The target is a PilZ domain-containing protein from Bacillaceae.

Target sequence: MADERRIEPFRYSFNEPLPGFYNKKLSPNISGPLQVKDISLNGLRFSCDENPDLSMKDEVLLSFIYHKETYSAEGRIIWISSDNRTMTCGVNVFMFPESLRNEIYRLGESLNKNKNFI

Starting minibinder sequence: MTLDELAKKLMKLVDEQSDKEVKKLAKIRKNGGKIKKEDIEEAAEVVLKEVLEEYEIELQKNSQKSLLESGEFKEYFKNLAKFVKIIIEERLN

Predicted structure:
Amino acid sequence: MADERRIEPFRYSFNEPLPGFYNKKLSPNISGPLQVKDISLNGLRFSCDENPDLSMKDEVLLSFIYHKETYSAEGRIIWISSDNRTMTCGVNVFMFPESLRNEIYRLGESLNKNKNFI
Amino acid sequence: MTLDELAKKLMKLVDEQSDKEVKKLAKIRKNGGKIKKEDIEEAAEVVLKEVLEEYEIELQKNSQKSLLESGEFKEYFKNLAKFVKIIIEERLN
């Protein structure tokens, strides 16, 4: 029943994008700083300086910092949007670490509860 | 250790060492001093030195020392230097 439903979890958009770093798997020279714009349980969107060696379907290792904690994720780029000197990439994440998945849940809950408790 | 595992380890070290350096710089500000551009660049250099030393150690342990001269990792560290400065500046904010 739920397997065919494409219920996307909410996407949490960070007020200030999170600093991070990417590298193409097995190609560390294809790397650079990034900013995580939003996150969900199955993916994230990041921006970075344009890198013509980063392409659709590339597998990447992503690292980013949230509240002084380092999180790592691996995934595949499923779309790229380029604008002048900036790339924005959507990534389908293979598996988030448990601690990161729990934090994503908390972000969703805090949005709902903040609206209810004022 | 795979190259991807090594990259994850180095990034964790970047985070930890950057936090230490930011705390040192914040202490200057707490004591009434000003943080100068040179202080930030020096802090970034300390972080990168620690990361490079760990990289060398891990390559030696895995009989991968030939990668020390690899253009791929030279470019990686060049890109990492940009990130280290970004983290330090942002955490001082």

Every structure here is a computed model, and every effect on binding is predicted from those models rather than measured.

## Mutant 1: Phe83 to Gln

With Phe83 to Gln, the binder is probably far looser than the running best, here the starting design. Phe83, in binder helix 4, lies against the target's Pro19, Gly20, Phe21 and Pro33. The mutant has no reliable docking position, which suggests that a flexible, polar amide cannot replace a flat ring on this nonpolar patch.

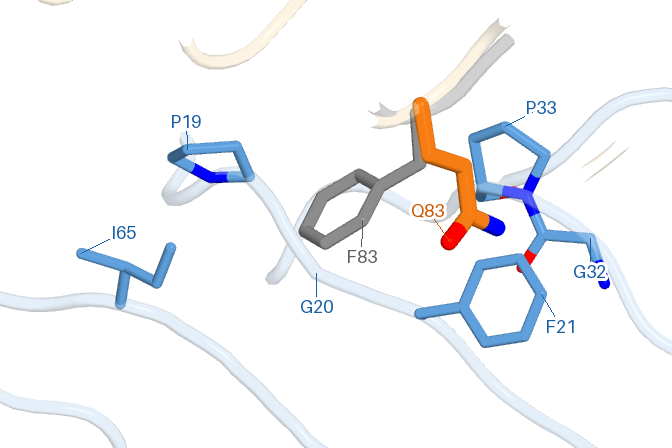
Phe83 to Gln, overlaid on the earlier pose near target Pro19, Gly20, Phe21 and Pro33, with the old side chain gray, the new one orange and target residues blue. Here and below, any dashes link polar atoms that lie close in one sampled model; only those that persist from model to model count as bonds in the text.

## Mutant 2: Leu80 to Ala

Leu80 to Ala brings a predicted decrease in binding. The leucine, in helix 4, packs against target Phe21, which alanine hardly reaches. Neighbouring contacts rearrange, but apparently cannot make up for the lost hydrophobic cover.

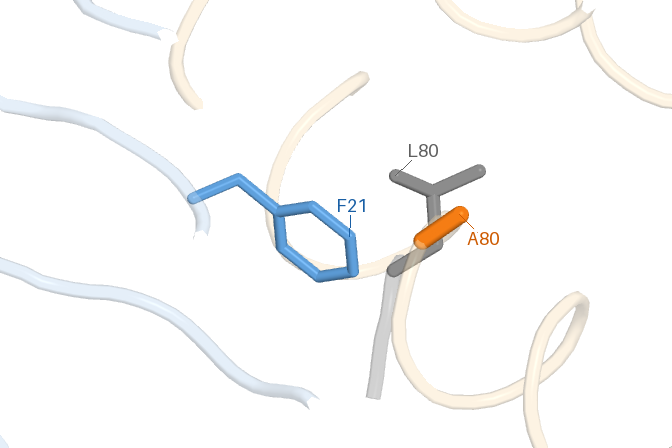
Leu80 to Ala beside target Phe21.

## Mutant 3: Arg91 to Leu

Arg91 to Leu is expected to make the design bind better. Near the end of helix 4, arginine only grazes target Ile65, whereas leucine rests against target Lys68. Removing a positive charge near that lysine may matter as much as the new packing. This mutant becomes the running best.

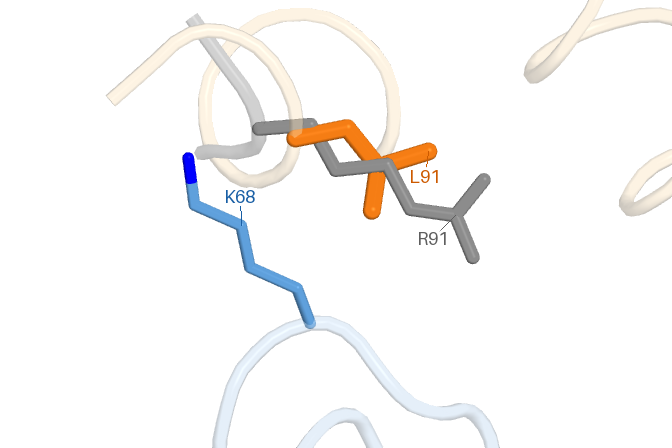
Arg91 to Leu near target Lys68, with the old binder overlaid on the new pose.

## Mutant 4: Leu80 to Ile

Leu80 to Ile probably gives a looser complex than the running best. Both side chains meet target Phe21, so the contacts offer no explanation. Isoleucine branches closer to the backbone and may suit the ring, or its own helix, less well.

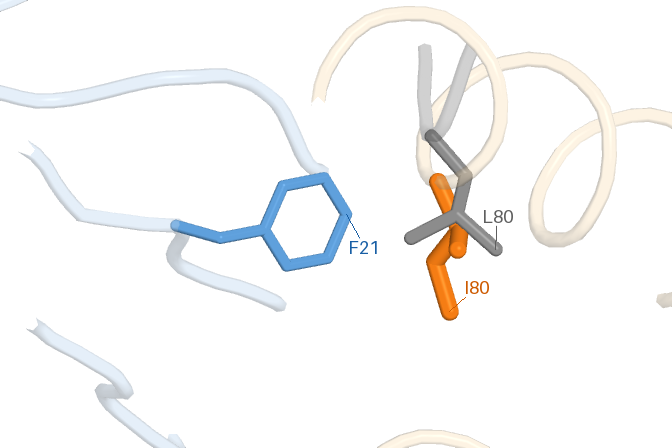
Leu80 to Ile beside target Phe21.

## Mutant 5: Asn79 to Lys, Leu92 to Met

For Asn79 to Lys with Leu92 to Met, the computed change is a large decrease in binding. Asn79, in helix 4, hydrogen-bonds to the backbone of target Asn29 and to both the backbone and side chain of target Ser31. Lysine retains the packing and the Asn29 bond but loses the bonds to Ser31. Methionine gives up only a glancing touch on target Lys68. I suspect the loss of the amide, which can both donate and accept hydrogen bonds, though the pair leaves that unproven.

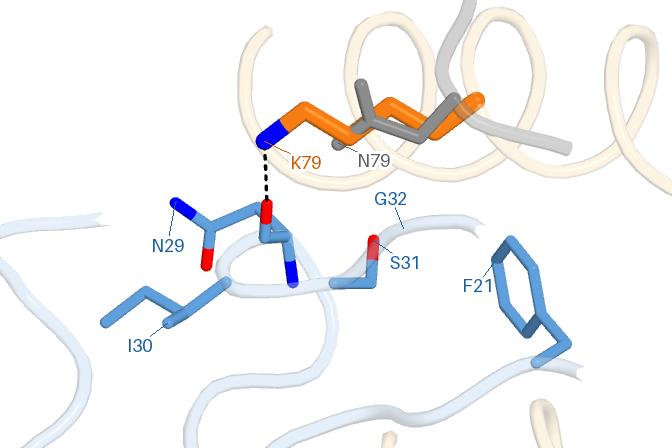
Asn79 to Lys among target Phe21, Asn29 and Ser31.

## Mutant 6: Tyr76 to Phe

Tyr76 to Phe makes the design bind much worse in the model. The ring, in helix 4, still meets target Phe21 and Pro28, but its contact with target Ser31 disappears, and binder Met11 loses target Ser63. Only a hydroxyl has gone, so that polar tip seems important beside the serine, although no hydrogen bond from it is evident.

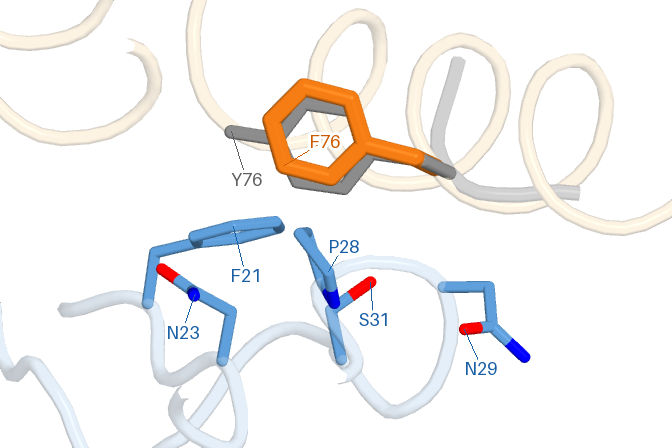
Tyr76 to Phe near target Phe21, Pro28 and Ser31.

## Mutant 7: Leu91 to Phe, Leu92 to Pro

With Leu91 to Phe and Leu92 to Pro, binding is probably indistinguishable from the running best. Neither new residue keeps a steady hold on the target, and binder Glu90 slips off target Ile65. Leucine's packing on target Lys68 thus looks dispensable, consistent with the earlier gain coming from arginine's removal. Both leucines stay.

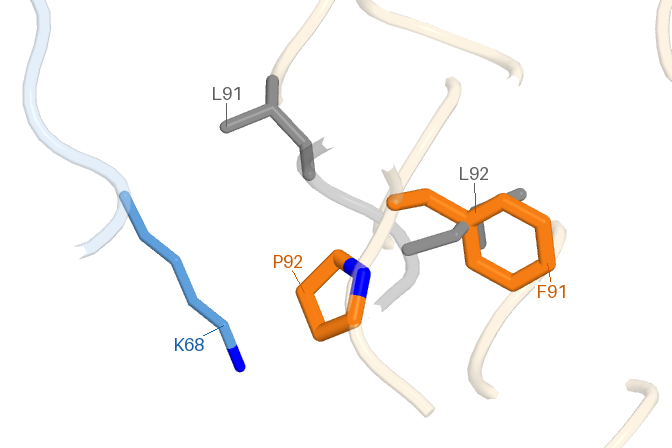
Leu91 to Phe and Leu92 to Pro near target Lys68.

## Mutant 8: Glu90 to Asp

Glu90 to Asp yields a predicted drop in binding. Glutamate, late in helix 4, spans target Pro19 and Ile65, while aspartate reaches only Pro19. Binder Leu3, Asp4 and Tyr76 also lose contacts. Since the charge is unchanged, shorter reach or aspartate's poorer fit to a helix may be responsible.

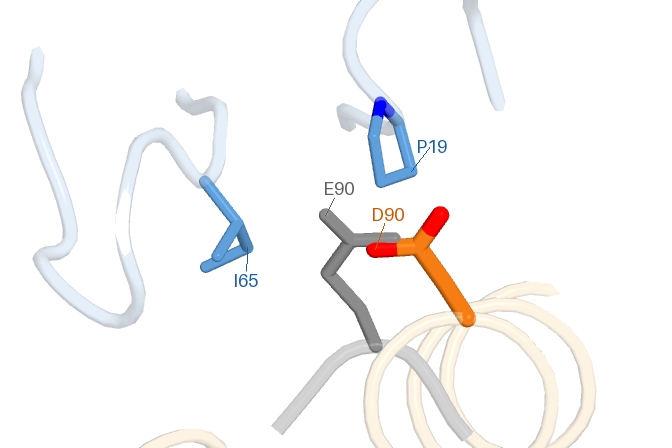
Glu90 to Asp beside target Pro19 and Ile65.

## Mutant 9: Phe83 to Tyr, Ile87 to Met

Together, Phe83 to Tyr and Ile87 to Met are expected to make binding far worse. In the running best, Phe83 covers target Gly20 and Phe21, and Ile87, a helical turn away, meets target Ile65. The mutant cannot be placed on the target with confidence, so this pair alone cannot tell us which replacement is responsible.

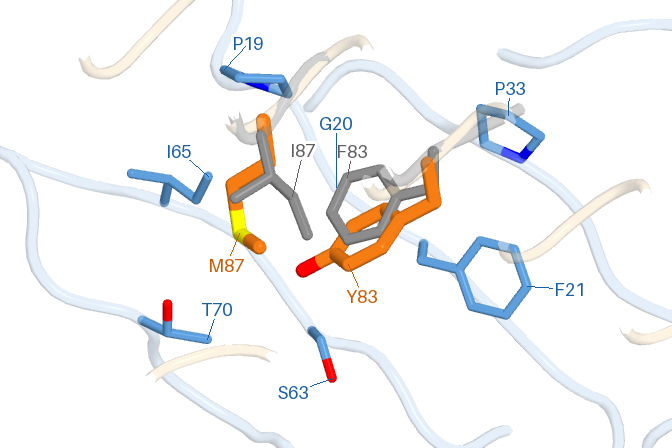
Phe83 to Tyr and Ile87 to Met, overlaid on the earlier pose near target Gly20, Phe21 and Ile65.

## Mutant 10: Ala7 to Phe

Ala7 to Phe probably leaves the binder looser than the running best. Alanine, in helix 1, just brushes target Asn23 and Pro28. Phenylalanine packs on Pro28, but binder Leu3 loses that proline, and binder Asp4 trades its packing and backbone hydrogen bond at target Leu26 for a salt bridge to target Lys25. The bulky ring seems to displace useful neighbours.

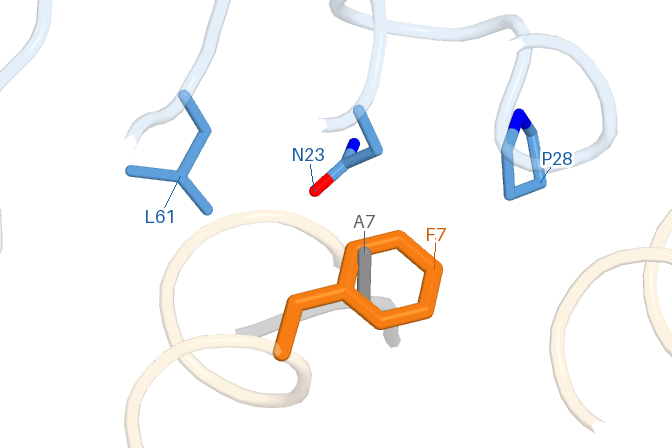
Ala7 to Phe near target Asn23 and Pro28.

## Mutant 11: Tyr76 to Trp, Leu91 to Glu

The modelled effect of Tyr76 to Trp with Leu91 to Glu is a steep decrease in binding. Tyr76 had met target Phe21, Pro28 and Ser31, and Leu91 target Lys68, but now no dependable pose emerges. Given how sensitive position 76 is, the larger indole is a plausible cause, though the glutamate may contribute.

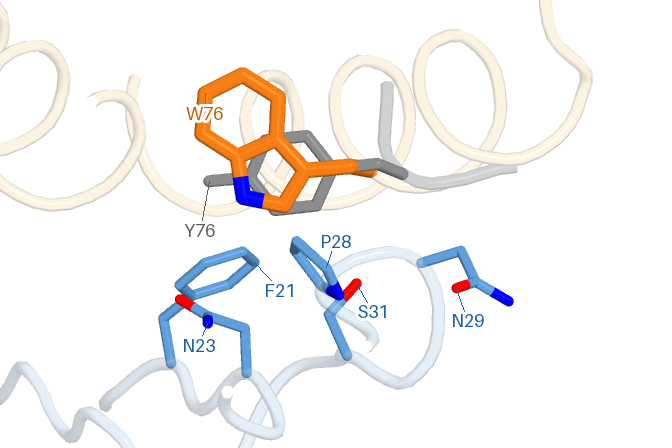
Tyr76 to Trp near target Phe21, Pro28 and Ser31.

## Mutant 12: Asp19 to Arg

Asp19 to Arg is predicted to make the design bind better. Aspartate, in helix 1, has no lasting target contact. Arginine hydrogen-bonds to target Thr70 and the backbone of target Lys68, presumably because it combines long reach with several donor groups. It joins Leu91 in the running best.

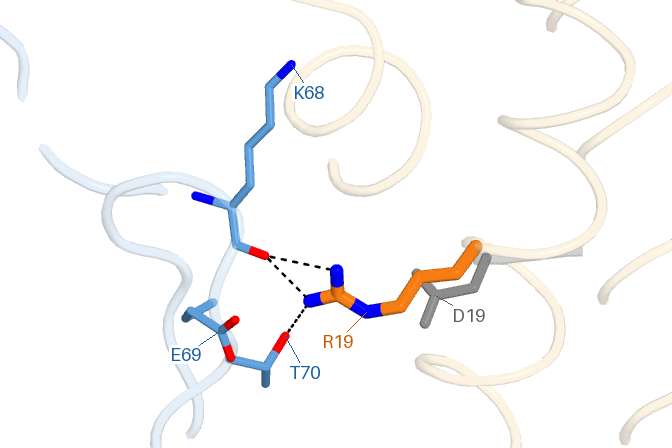
Asp19 to Arg beside target Lys68, Glu69 and Thr70.

## Mutant 13: Lys9 to Leu, Phe83 to Tyr

With Lys9 to Leu and Phe83 to Tyr, the binder is probably tighter than the running best. Position 9, in helix 1, makes no steady target contact either way. Tyr83 keeps the ring against target Gly20 and Phe21, while binder Leu91 gains target Ile65 and binder Tyr76 loses target Asn23. These small shifts do not clearly explain the gain, and neither replacement can take sole credit. Tyrosine is evidently tolerated here, which casts suspicion on Met87 in mutant 9, although that mutant also lacked Arg19. Both replacements are carried forward.

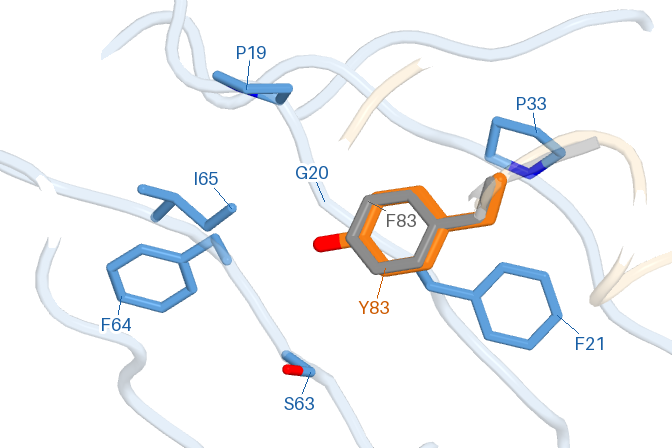
Phe83 to Tyr against target Gly20 and Phe21.

## Mutant 14: Ala7 to Thr, Glu72 to Asp

Ala7 to Thr with Glu72 to Asp produces essentially no change in predicted binding. Threonine settles against target Asn23 and Pro28, and aspartate, in helix 4, keeps glutamate's contact with target Asn29. Binder Asn79 loses its bond to the Asn29 backbone, so gains and losses may cancel. Neither replacement is kept.

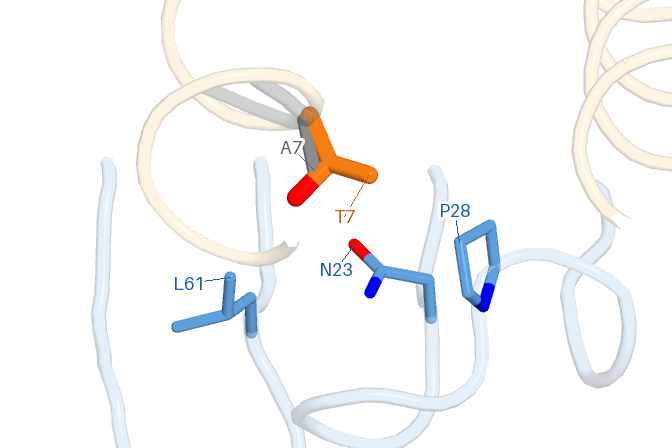
Ala7 to Thr near target Asn23 and Pro28.

## Mutant 15: Glu90 to Tyr

After Glu90 to Tyr, the design is expected to bind about as before. Tyrosine spans target Pro19 and Ile65 just as glutamate does. Taken with the aspartate result, this suggests that length matters more than charge here. Glu90 stays.

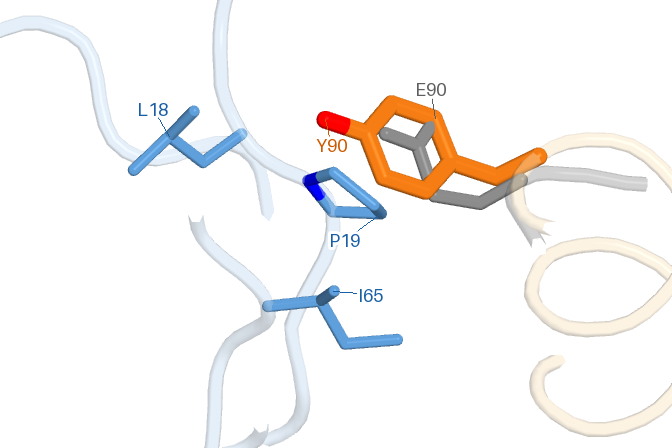
Glu90 to Tyr beside target Pro19 and Ile65.

## Mutant 16: Met11 to Lys

Met11 to Lys is probably on a par with the running best. Methionine, in helix 1, packs against target Phe21 and Ser63. Lysine keeps Phe21 and exchanges Ser63 for hydrogen bonds to target Asn23 and the backbone of target Leu61, apparently an even trade. Met11 is retained.

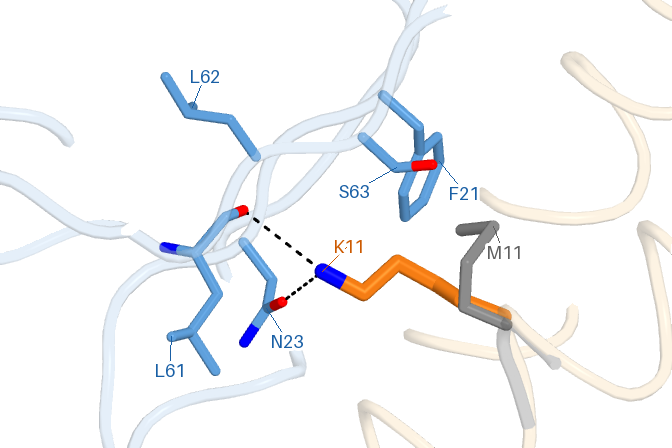
Met11 to Lys among target Phe21, Asn23, Leu61 and Ser63.

## The overall best design

Mutant 13 is the best design, carrying Lys9 to Leu, Asp19 to Arg, Phe83 to Tyr and Arg91 to Leu. It is predicted to bind far better than the start, through a confidently modelled interface.

Final sequence: MTLDELAKLLMKLVDEQSRKEVKKLAKIRKNGGKIKKEDIEEAAEVVLKEVLEEYEIELQKNSQKSLLESGEFKEYFKNLAKYVKIIIEELLN

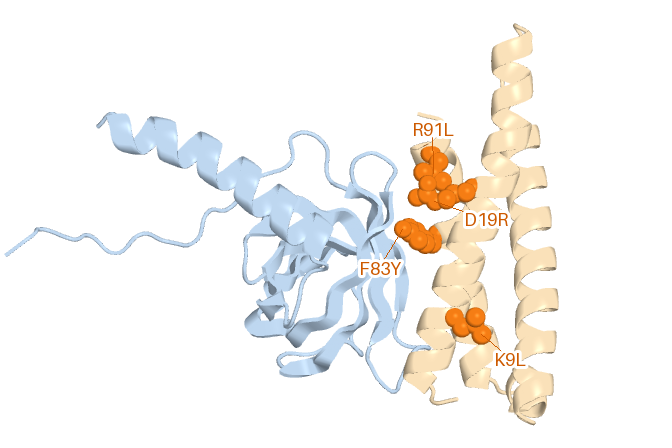
The final complex, with the target pale blue, the binder pale orange and the side chains that differ from the start as orange spheres.

## What this target wants

The predictions favor a binder whose helix 4 surrounds target Phe21. They call for an aromatic ring at binder position 83, Leu at 80, and Tyr at 76 reaching toward target Ser31. They also support keeping Asn79 for its hydrogen bonds to that serine and Ile87 against target Ile65, though both were changed only in pairs.

Around this core, the models favor a side chain at binder position 90 long enough to span target Pro19 and Ile65, a nonpolar residue rather than Arg at 91, and Arg at 19 bonding to target Lys68 and Thr70. Position 7 does best kept small, while 11 accepts Met or Lys.

The changes to avoid, on these predictions, are losing the ring at 83 or the hydroxyl at 76, shrinking or rebranching Leu80, shortening Glu90 and putting a bulky ring at 7.